# Reading a Nanobody Interface on Halobacterial Hsp20

## The surface under the binder

The target is heat-shock protein Hsp20 from Halobacteria, possibly a single domain of it. Small heat-shock proteins of this family are chaperones that help keep other proteins from clumping. The binder is a nanobody, a single antibody domain that reaches its target mainly through three loops, CDR1, CDR2 and CDR3.

Target sequence: MTLREIGRSVGGAVLERIGRAASKVQESKPLPADVLESDDAYLVVFDAPGATGSDVQVRYADGAVLVRIDRFRDFREGYEMLFPGRGLSLDGRADLPADAVVDAEEASATLTEHGTLQVRVPKRTEQPTEADSQPAET

Starting binder sequence: QVKLEESGGGLVQAGGSLRLSCAASGSISSLFNMGWFRQAPGKEREFVADISSEISFKYYADSVKGRFTIYRDNYKNTVYLQMNSLKPEDTAVYYCNAREFGSRDGYWGQGTQVTVSS

Residues are numbered sequentially along each chain, not by an antibody scheme. Every structure and every binding effect described here is computed; none has been measured in a laboratory.

The binder covers a face of the target built largely from strands. One strand, from Val56 to Tyr60, runs through the middle. Leu66 to Asp70 lies under CDR3, and Ser108 to Leu111 lies under CDR2. Gly53 and Ser54, in a helix, form one border. The surface is mixed: nonpolar side chains such as Val58, Leu66 and Leu111 sit near charged ones such as Arg59, Arg68 and Asp70.

Each candidate below alters the running best, which at first is the starting design.

## The Gly53 border and the Asp70 edge

What follows from Y59D together with R99S? In the starting design, the binder's Tyr59, in CDR2, rests on the target's Thr52 and Gly53, while Arg99, in CDR3, hydrogen-bonds to the backbone of Ser54.

Predicted binding is weaker, so the starting design remains the running best. Neither new side chain is placed with confidence. Serine is short and uncharged, so it probably cannot replace arginine's reach, and aspartate swaps an aromatic ring for a negative charge. The pair does not show which change matters more.

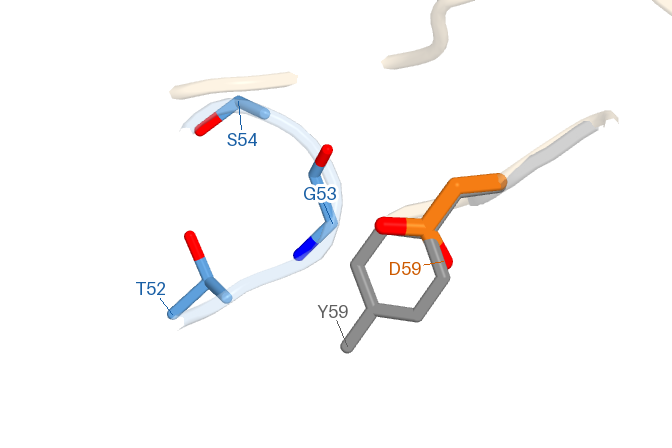
Close-up of Y59D laid onto the earlier design's pose, old side chain gray, new one orange, and target residues Thr52, Gly53 and Ser54 blue. Only one of the repeated predictions is pictured each time, with dashes for its possible hydrogen bonds; the text goes by what most predictions agree on, which may be fewer bonds.

Suppose Tyr59 becomes serine instead, and CDR3 changes at its far end: Y59S with R104Y. Arg104 lies against the target's Asp70 and Phe72. Does the pair help or hurt?

The pair is predicted to be tolerated, with binding about level, and it is not carried forward. Ser59 still touches Gly53 and Tyr104 still rests on Phe72, although the binder's Asn33 loses its hydrogen bond to Gln57. Tyrosine's ring can plausibly lie against another aromatic residue, which may offset the lost positive charge.

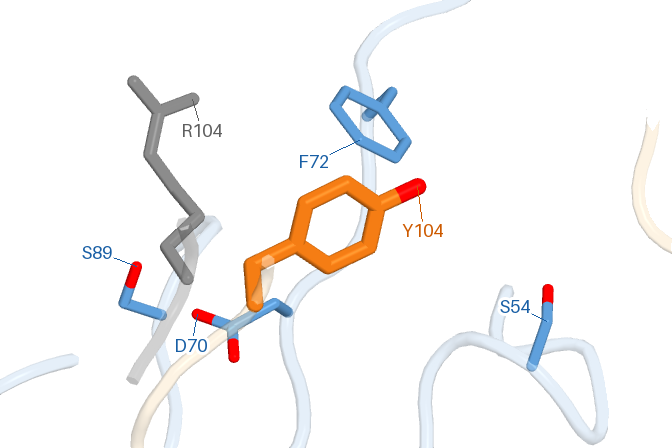
Close-up of R104Y with target residues Ser54, Asp70, Phe72 and Ser89.

## CDR1 and the strand ending at Leu111

Consider F32N plus F57K. Phe32, in CDR1, covers the target's Val58 and Arg59; Phe57, in CDR2, lies on Ala109, Thr110 and Leu111. How do two polar replacements fare?

Computed binding goes down sharply, and the running best stays put. The model settles on no reliable position for either new side chain. A likely contributor is the charge that lysine brings to a patch containing Ala109 and Leu111, but the pair cannot divide the blame.

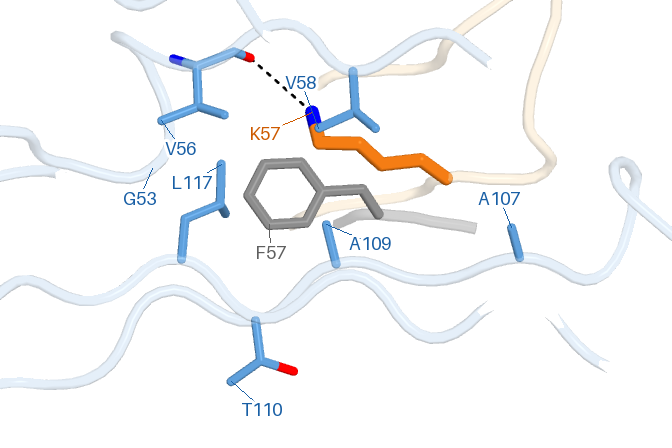
Close-up of F57K with target residues Gly53, Val56, Val58, Ala107, Ala109, Thr110 and Leu117.

What if the replacements are greasy: F32I with E54L? Phe32 again starts on Val58 and Arg59, and Glu54, in CDR2, packs against Arg59 and forms a salt bridge with it.

This candidate is predicted to be severely damaging and is dropped. Both new side chains are left without a dependable placement. Leucine has no polar group to offer beside Arg59, which may be part of the reason; isoleucine's share is unknown.

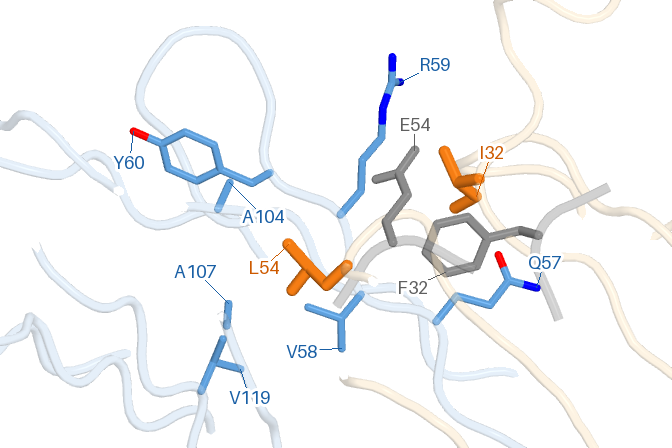
Close-up of E54L and F32I with target residues Gln57, Val58, Arg59, Tyr60, Ala104, Ala107 and Val119.

## The CDR3 turn, from Asp70 to Gln57

Now a single mutation, R104L, at the residue that lies on Asp70 and Phe72. Can a nonpolar side chain hold this edge?

Predicted binding is weaker, and the starting design is kept. Leu104 has no well-defined position in the model. Leucine has neither a charge to attract Asp70 nor a ring to lie on Phe72, a plausible reason for the loss.

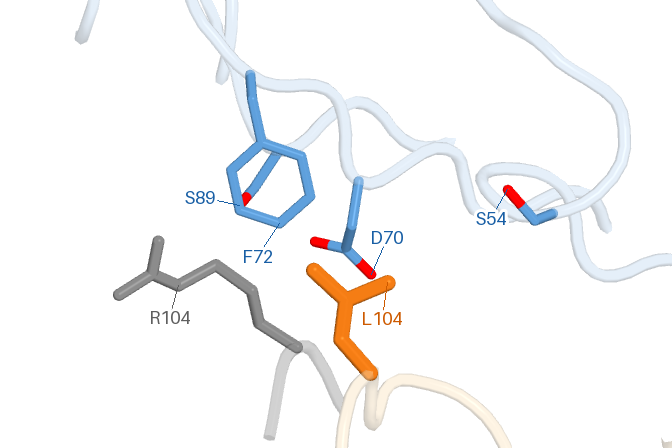
Close-up of R104L with target residues Ser54, Asp70, Phe72 and Ser89.

Next come S52M and G102L. Ser52, in CDR2, only grazes the target's Val58. Gly102, in CDR3, uses its backbone to hydrogen-bond with Gln57 and Arg68. What do two larger side chains do?

The combination is predicted to be very harmful and is not adopted. Neither residue is confidently placed. The bulk added where glycine had no side chain may disturb the backbone contacts, though Met52 could also contribute.

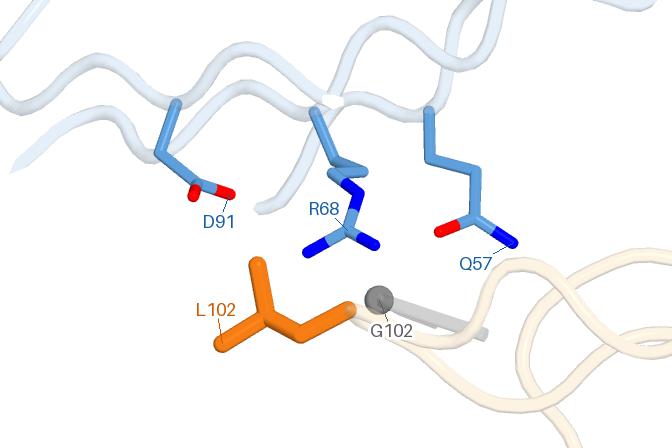
Close-up of G102L with target residues Gln57, Arg68 and Asp91.

How much rests on Phe101? This CDR3 residue lies across Gln57, Val58, Arg59, Leu66, Val67 and Arg68 of the target. F101Q, made alone, puts a polar chain in its place.

Computed binding goes down by a large margin, so the mutation is rejected. The model cannot place Gln101 reliably. Glutamine lacks the nonpolar ring that covered Leu66 and Val67, and since nothing else changed, the predicted loss belongs to this position.

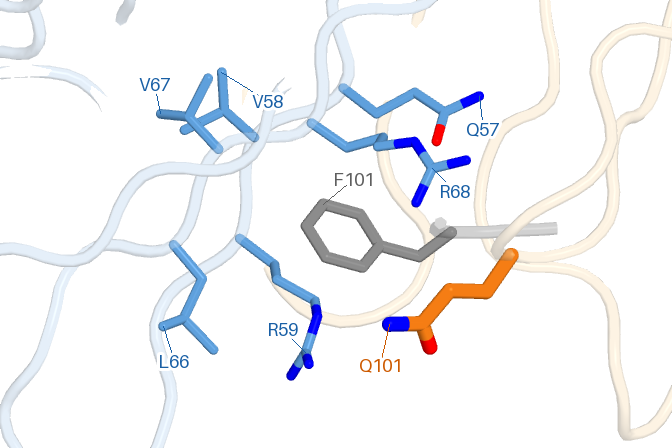
Close-up of F101Q with target residues Gln57, Val58, Arg59, Leu66, Val67 and Arg68.

## Gln57 and Val58 beneath CDR1 and CDR2

F32N and S52M have each appeared with a different partner. What happens when they are combined? Phe32 covers Val58 and Arg59; Ser52 just brushes Val58.

Together they are predicted to be strongly advantageous, and this candidate becomes the running best. Asn32 makes only light contact with Gln57, Val58 and Arg59, while Met52 lies on Gln57. Elsewhere, Arg99 now packs against Gln57 and Arg104 forms a salt bridge with Asp70. In exchange, Glu54 loses its salt bridge with Arg59, and Ile55 loses its contacts with Arg59 and Ser108. Methionine's longer, nonpolar chain probably helps it reach Gln57, but the two mutations are not separated.

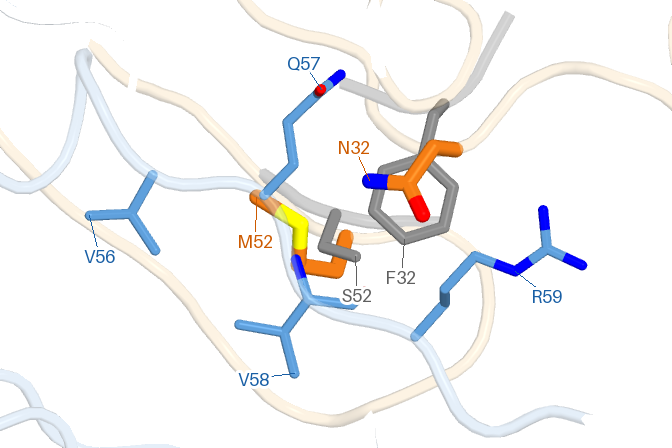
Close-up of F32N and S52M with target residues Val56, Gln57, Val58 and Arg59.

Would an aromatic ring serve better at 52? The test pairs M52F with I55T. Met52 now packs on Gln57, and its CDR2 neighbor Ile55 on Val58 and Ala107.

Predicted binding is far weaker, and the running best is unchanged. Both replacements lack a trustworthy pose. Threonine is smaller and more polar than isoleucine, so it may cover Val58 less well; whether Phe52 does harm as well cannot be told.

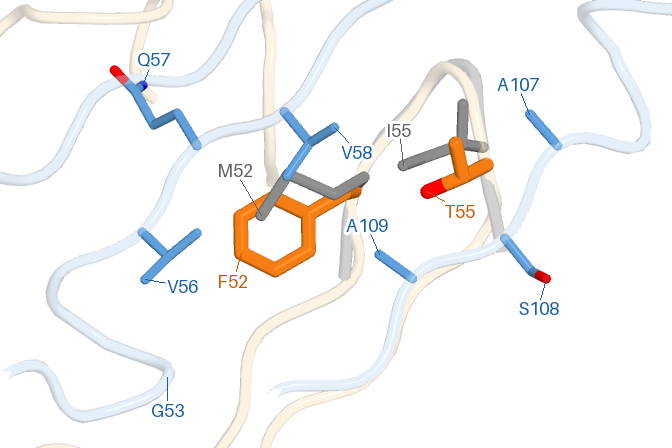
Close-up of I55T and M52F laid onto the earlier design's pose, with target residues Gly53, Val56, Gln57, Val58, Ala107, Ser108 and Ala109.

Take F57R and Y59W. Phe57 currently lies on Val56, Ala109 and Thr110, and Tyr59 on Thr52 and Gly53. Can a longer charged chain and a bigger ring do the same work?

The answer is a large predicted drop, and neither mutation is retained. Arg57 keeps only Ala109, whereas Trp59 touches Gly53 and Leu111. Met52 gains Val58 and the backbone of Gly102 gains a hydrogen bond to Arg68, but Ser56 no longer packs on Ser108. Arginine's charge probably suits the nonpolar part of this patch poorly, though Trp59 may share responsibility.

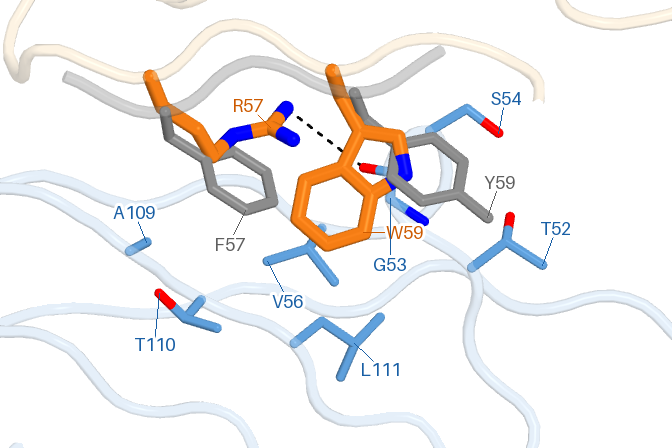
Close-up of F57R and Y59W with target residues Thr52, Gly53, Ser54, Val56, Ala109, Thr110 and Leu111.

## The strand from Leu66 to Asp70

Arg59 and Arg68 lie near the tip of CDR3. Does that make acidic side chains welcome? F101D and G102E replace a phenylalanine spread over Gln57 through Arg59 and Leu66 through Arg68, and a glycine whose backbone hydrogen-bonds to Gln57.

The double mutation is predicted to be highly damaging and is discarded. Neither acidic residue gets a confident placement. Aspartate is small and charged, so it probably cannot replace the ring over Leu66 and Val67, whatever the arginines might offer. Glu102's own effect is not isolated.

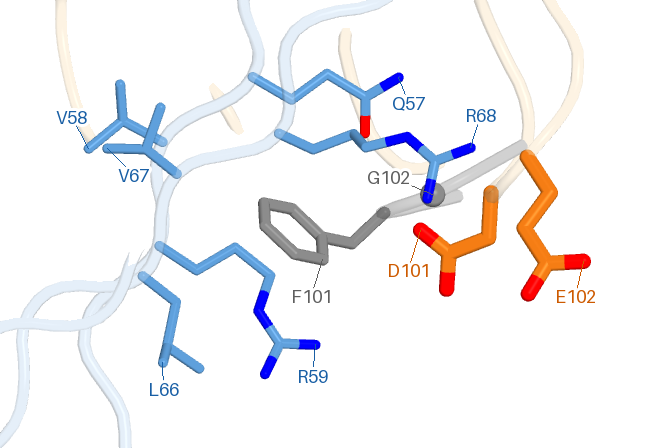
Close-up of F101D and G102E with target residues Gln57, Val58, Arg59, Leu66, Val67 and Arg68.

What does S103A change, next door in CDR3? Ser103 makes only marginal contact with Gln57.

Very little: the mutation is predicted to be harmless, but it brings no clear gain and is not carried forward. Ala103 skims Gln57 and Asp70, and Arg104 picks up a hydrogen bond to the backbone of Leu88. Swapping one small side chain for another at a lightly used position would be expected to matter little.

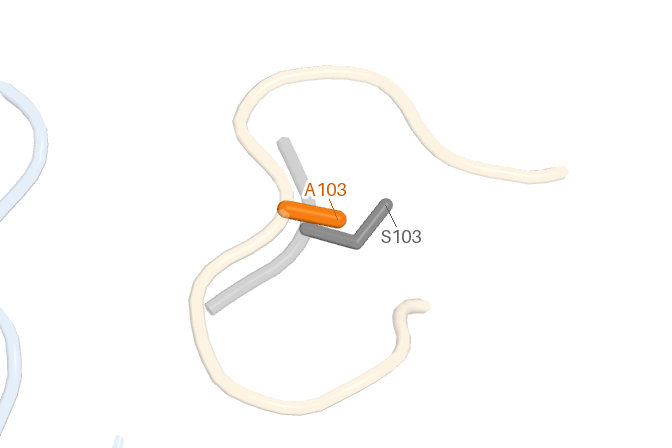
Close-up of S103A, with no target residue close enough to be drawn.

How do M52I and F101N compare with the residues they replace? Met52 packs on Gln57, and Phe101 still spans Gln57, Val58, Arg59, Leu66, Val67 and Arg68.

Computed binding goes down steeply, leaving the running best in place. The new side chains have no reliable poses. Asparagine is small and polar, a poor stand-in for a broad aromatic ring; any effect of Ile52 is hidden within the pair.

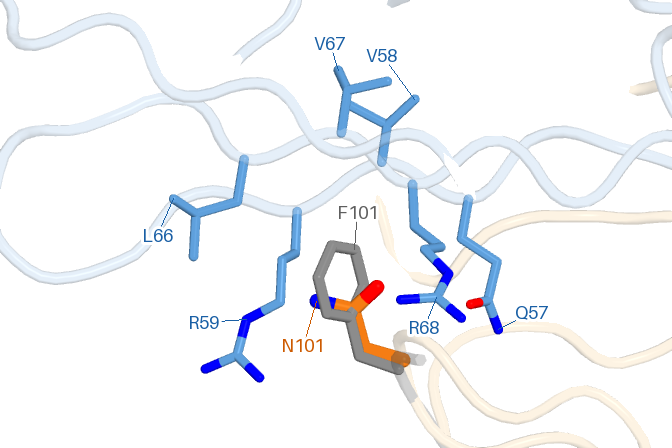
Close-up of F101N laid onto the earlier design's pose, with target residues Gln57, Val58, Arg59, Leu66, Val67 and Arg68.

## Tyr60, Gly53 and the contacts between them

E54N and Y59T alter two CDR2 positions. Glu54 now has only faint contact with Ala104 and Glu105, and Tyr59 sits on Thr52 and Gly53. Is the exchange worthwhile?

Predicted binding is stronger, and this candidate becomes the running best. Asn54 packs on Arg59 and Tyr60, and its side chain hydrogen-bonds to the backbone of Tyr60. Thr59 stays on Gly53. Asn32 also gains a hydrogen bond to Arg59, and Met52 a contact with Val58. Asparagine's neutral, polar side chain likely suits this spot, but the credit belongs to the pair.

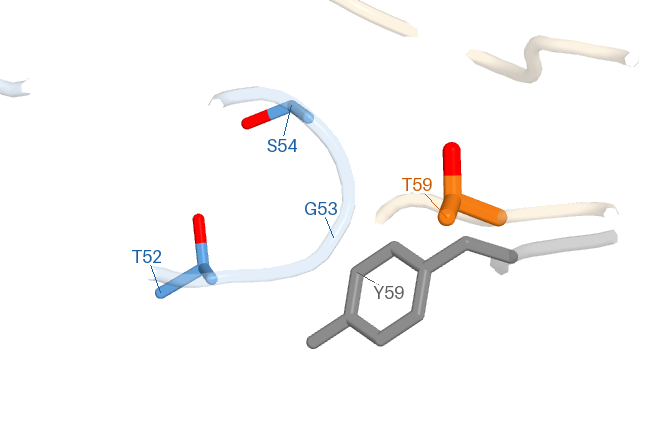
Close-up of Y59T with target residues Thr52, Gly53 and Ser54.

What does R99K, a swap of one positive charge for another, achieve on its own? Arg99 packs on Gln57.

The mutation is predicted to be helpful, and it is carried forward. Yet Lys99 itself has only slight contact with Gln57. The gains lie elsewhere: Ile55 packs on Ser108, and Thr59's side chain hydrogen-bonds to the backbone of Gly53. The contacts do not explain directly how lysine brings this about.

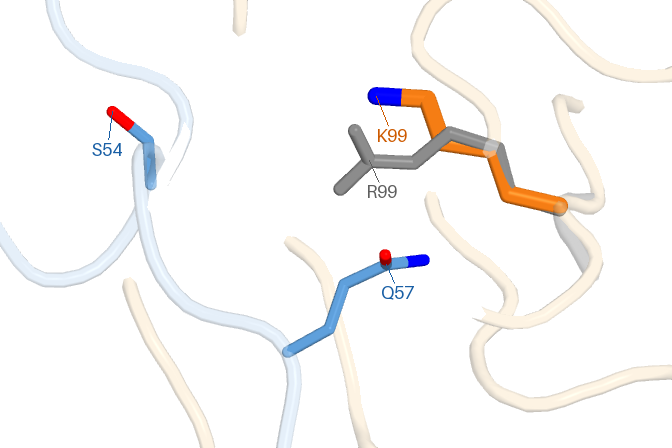
Close-up of R99K with target residues Ser54 and Gln57.

Do the original aromatic residues fit in the altered setting? N32F and T59Y restore them. Asn32 hydrogen-bonds to Arg59, while Thr59 packs on Gly53 and hydrogen-bonds to its backbone.

Restoring both is predicted to be very damaging, so Asn32 and Thr59 stay. Phe32 covers Gln57, Val58 and Arg59, and Tyr59 rests on Gly53. However, Asn33 loses its hydrogen bond to Gln57, and Phe57 loses contact with Val56 and Thr110. The added aromatic surface apparently does not make up for the lost polar contacts, though the two reversions are not separated.

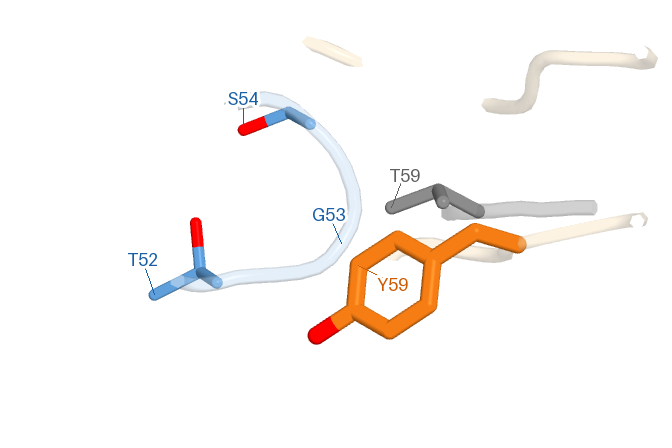
Close-up of T59Y with target residues Thr52, Gly53 and Ser54.

## Where CDR2 and CDR3 each meet a strand

Finally, F57L and G102E. Phe57 now reaches Val56, Val58, Ala109, Thr110, Leu111 and Leu117, and the backbone of Gly102 hydrogen-bonds to Gln57. Is a nonpolar side chain at 57 enough?

Predicted binding is much weaker, and the running best stands. Neither replacement is placed with confidence. Leucine is nonpolar but smaller than phenylalanine and has no ring, so it may cover less of this patch; Glu102 could be equally responsible.

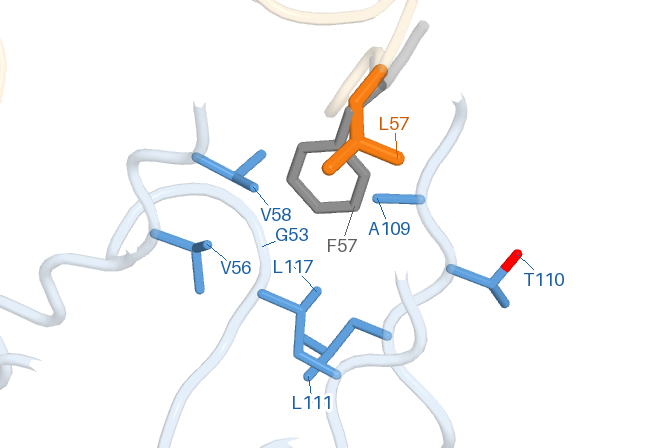
Close-up of F57L laid onto the earlier design's pose, with target residues Gly53, Val56, Val58, Ala109, Thr110, Leu111 and Leu117.

## The complete interface

The overall best is the candidate completed by R99K. It differs from the starting design by F32N, S52M, E54N, Y59T and R99K, and its predicted binding is far stronger.

Final binder sequence: QVKLEESGGGLVQAGGSLRLSCAASGSISSLNNMGWFRQAPGKEREFVADIMSNISFKTYADSVKGRFTIYRDNYKNTVYLQMNSLKPEDTAVYYCNAKEFGSRDGYWGQGTQVTVSS

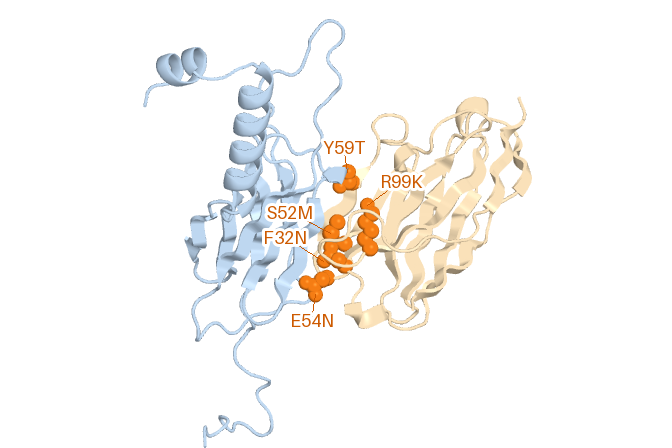
The whole final complex, target pale blue and binder pale orange, with the side chains that differ from the start as orange spheres.

## What this target wants from a binder

The predictions favor two aromatic anchors. Phe101 covers Leu66, Val67 and their neighbors; every polar replacement tried there goes with a large loss, and glutamine shows it alone. Phe57 fills the patch around Val56, Ala109 and Leu111; lysine, arginine and leucine all appear in heavily losing pairs, so the case is consistent but not isolated.

Around these anchors, the predictions favor fitted, often polar contacts. Asparagine at 32 and 54 and threonine at 59 belong to the best design, as does methionine at 52, which lies on Gln57 and Val58. All four arrived in pairs, so their separate worth is uncertain. Ile55 supplies nonpolar contact with Val58, and its one replacement, threonine, was also tested in a pair.

At 104, arginine suits Asp70, forming a salt bridge in the final model. Leucine alone is predicted to weaken binding, while tyrosine was tolerated alongside Y59S. At 99, lysine is favored over arginine by a single-mutation test, for reasons the contacts leave open.

What to avoid, on these predictions, is charge at 57, loss of the ring at 101 and, more tentatively, any side chain at Gly102, where leucine and glutamate appear only in losing pairs. Position 103 looks permissive, since alanine changes little there.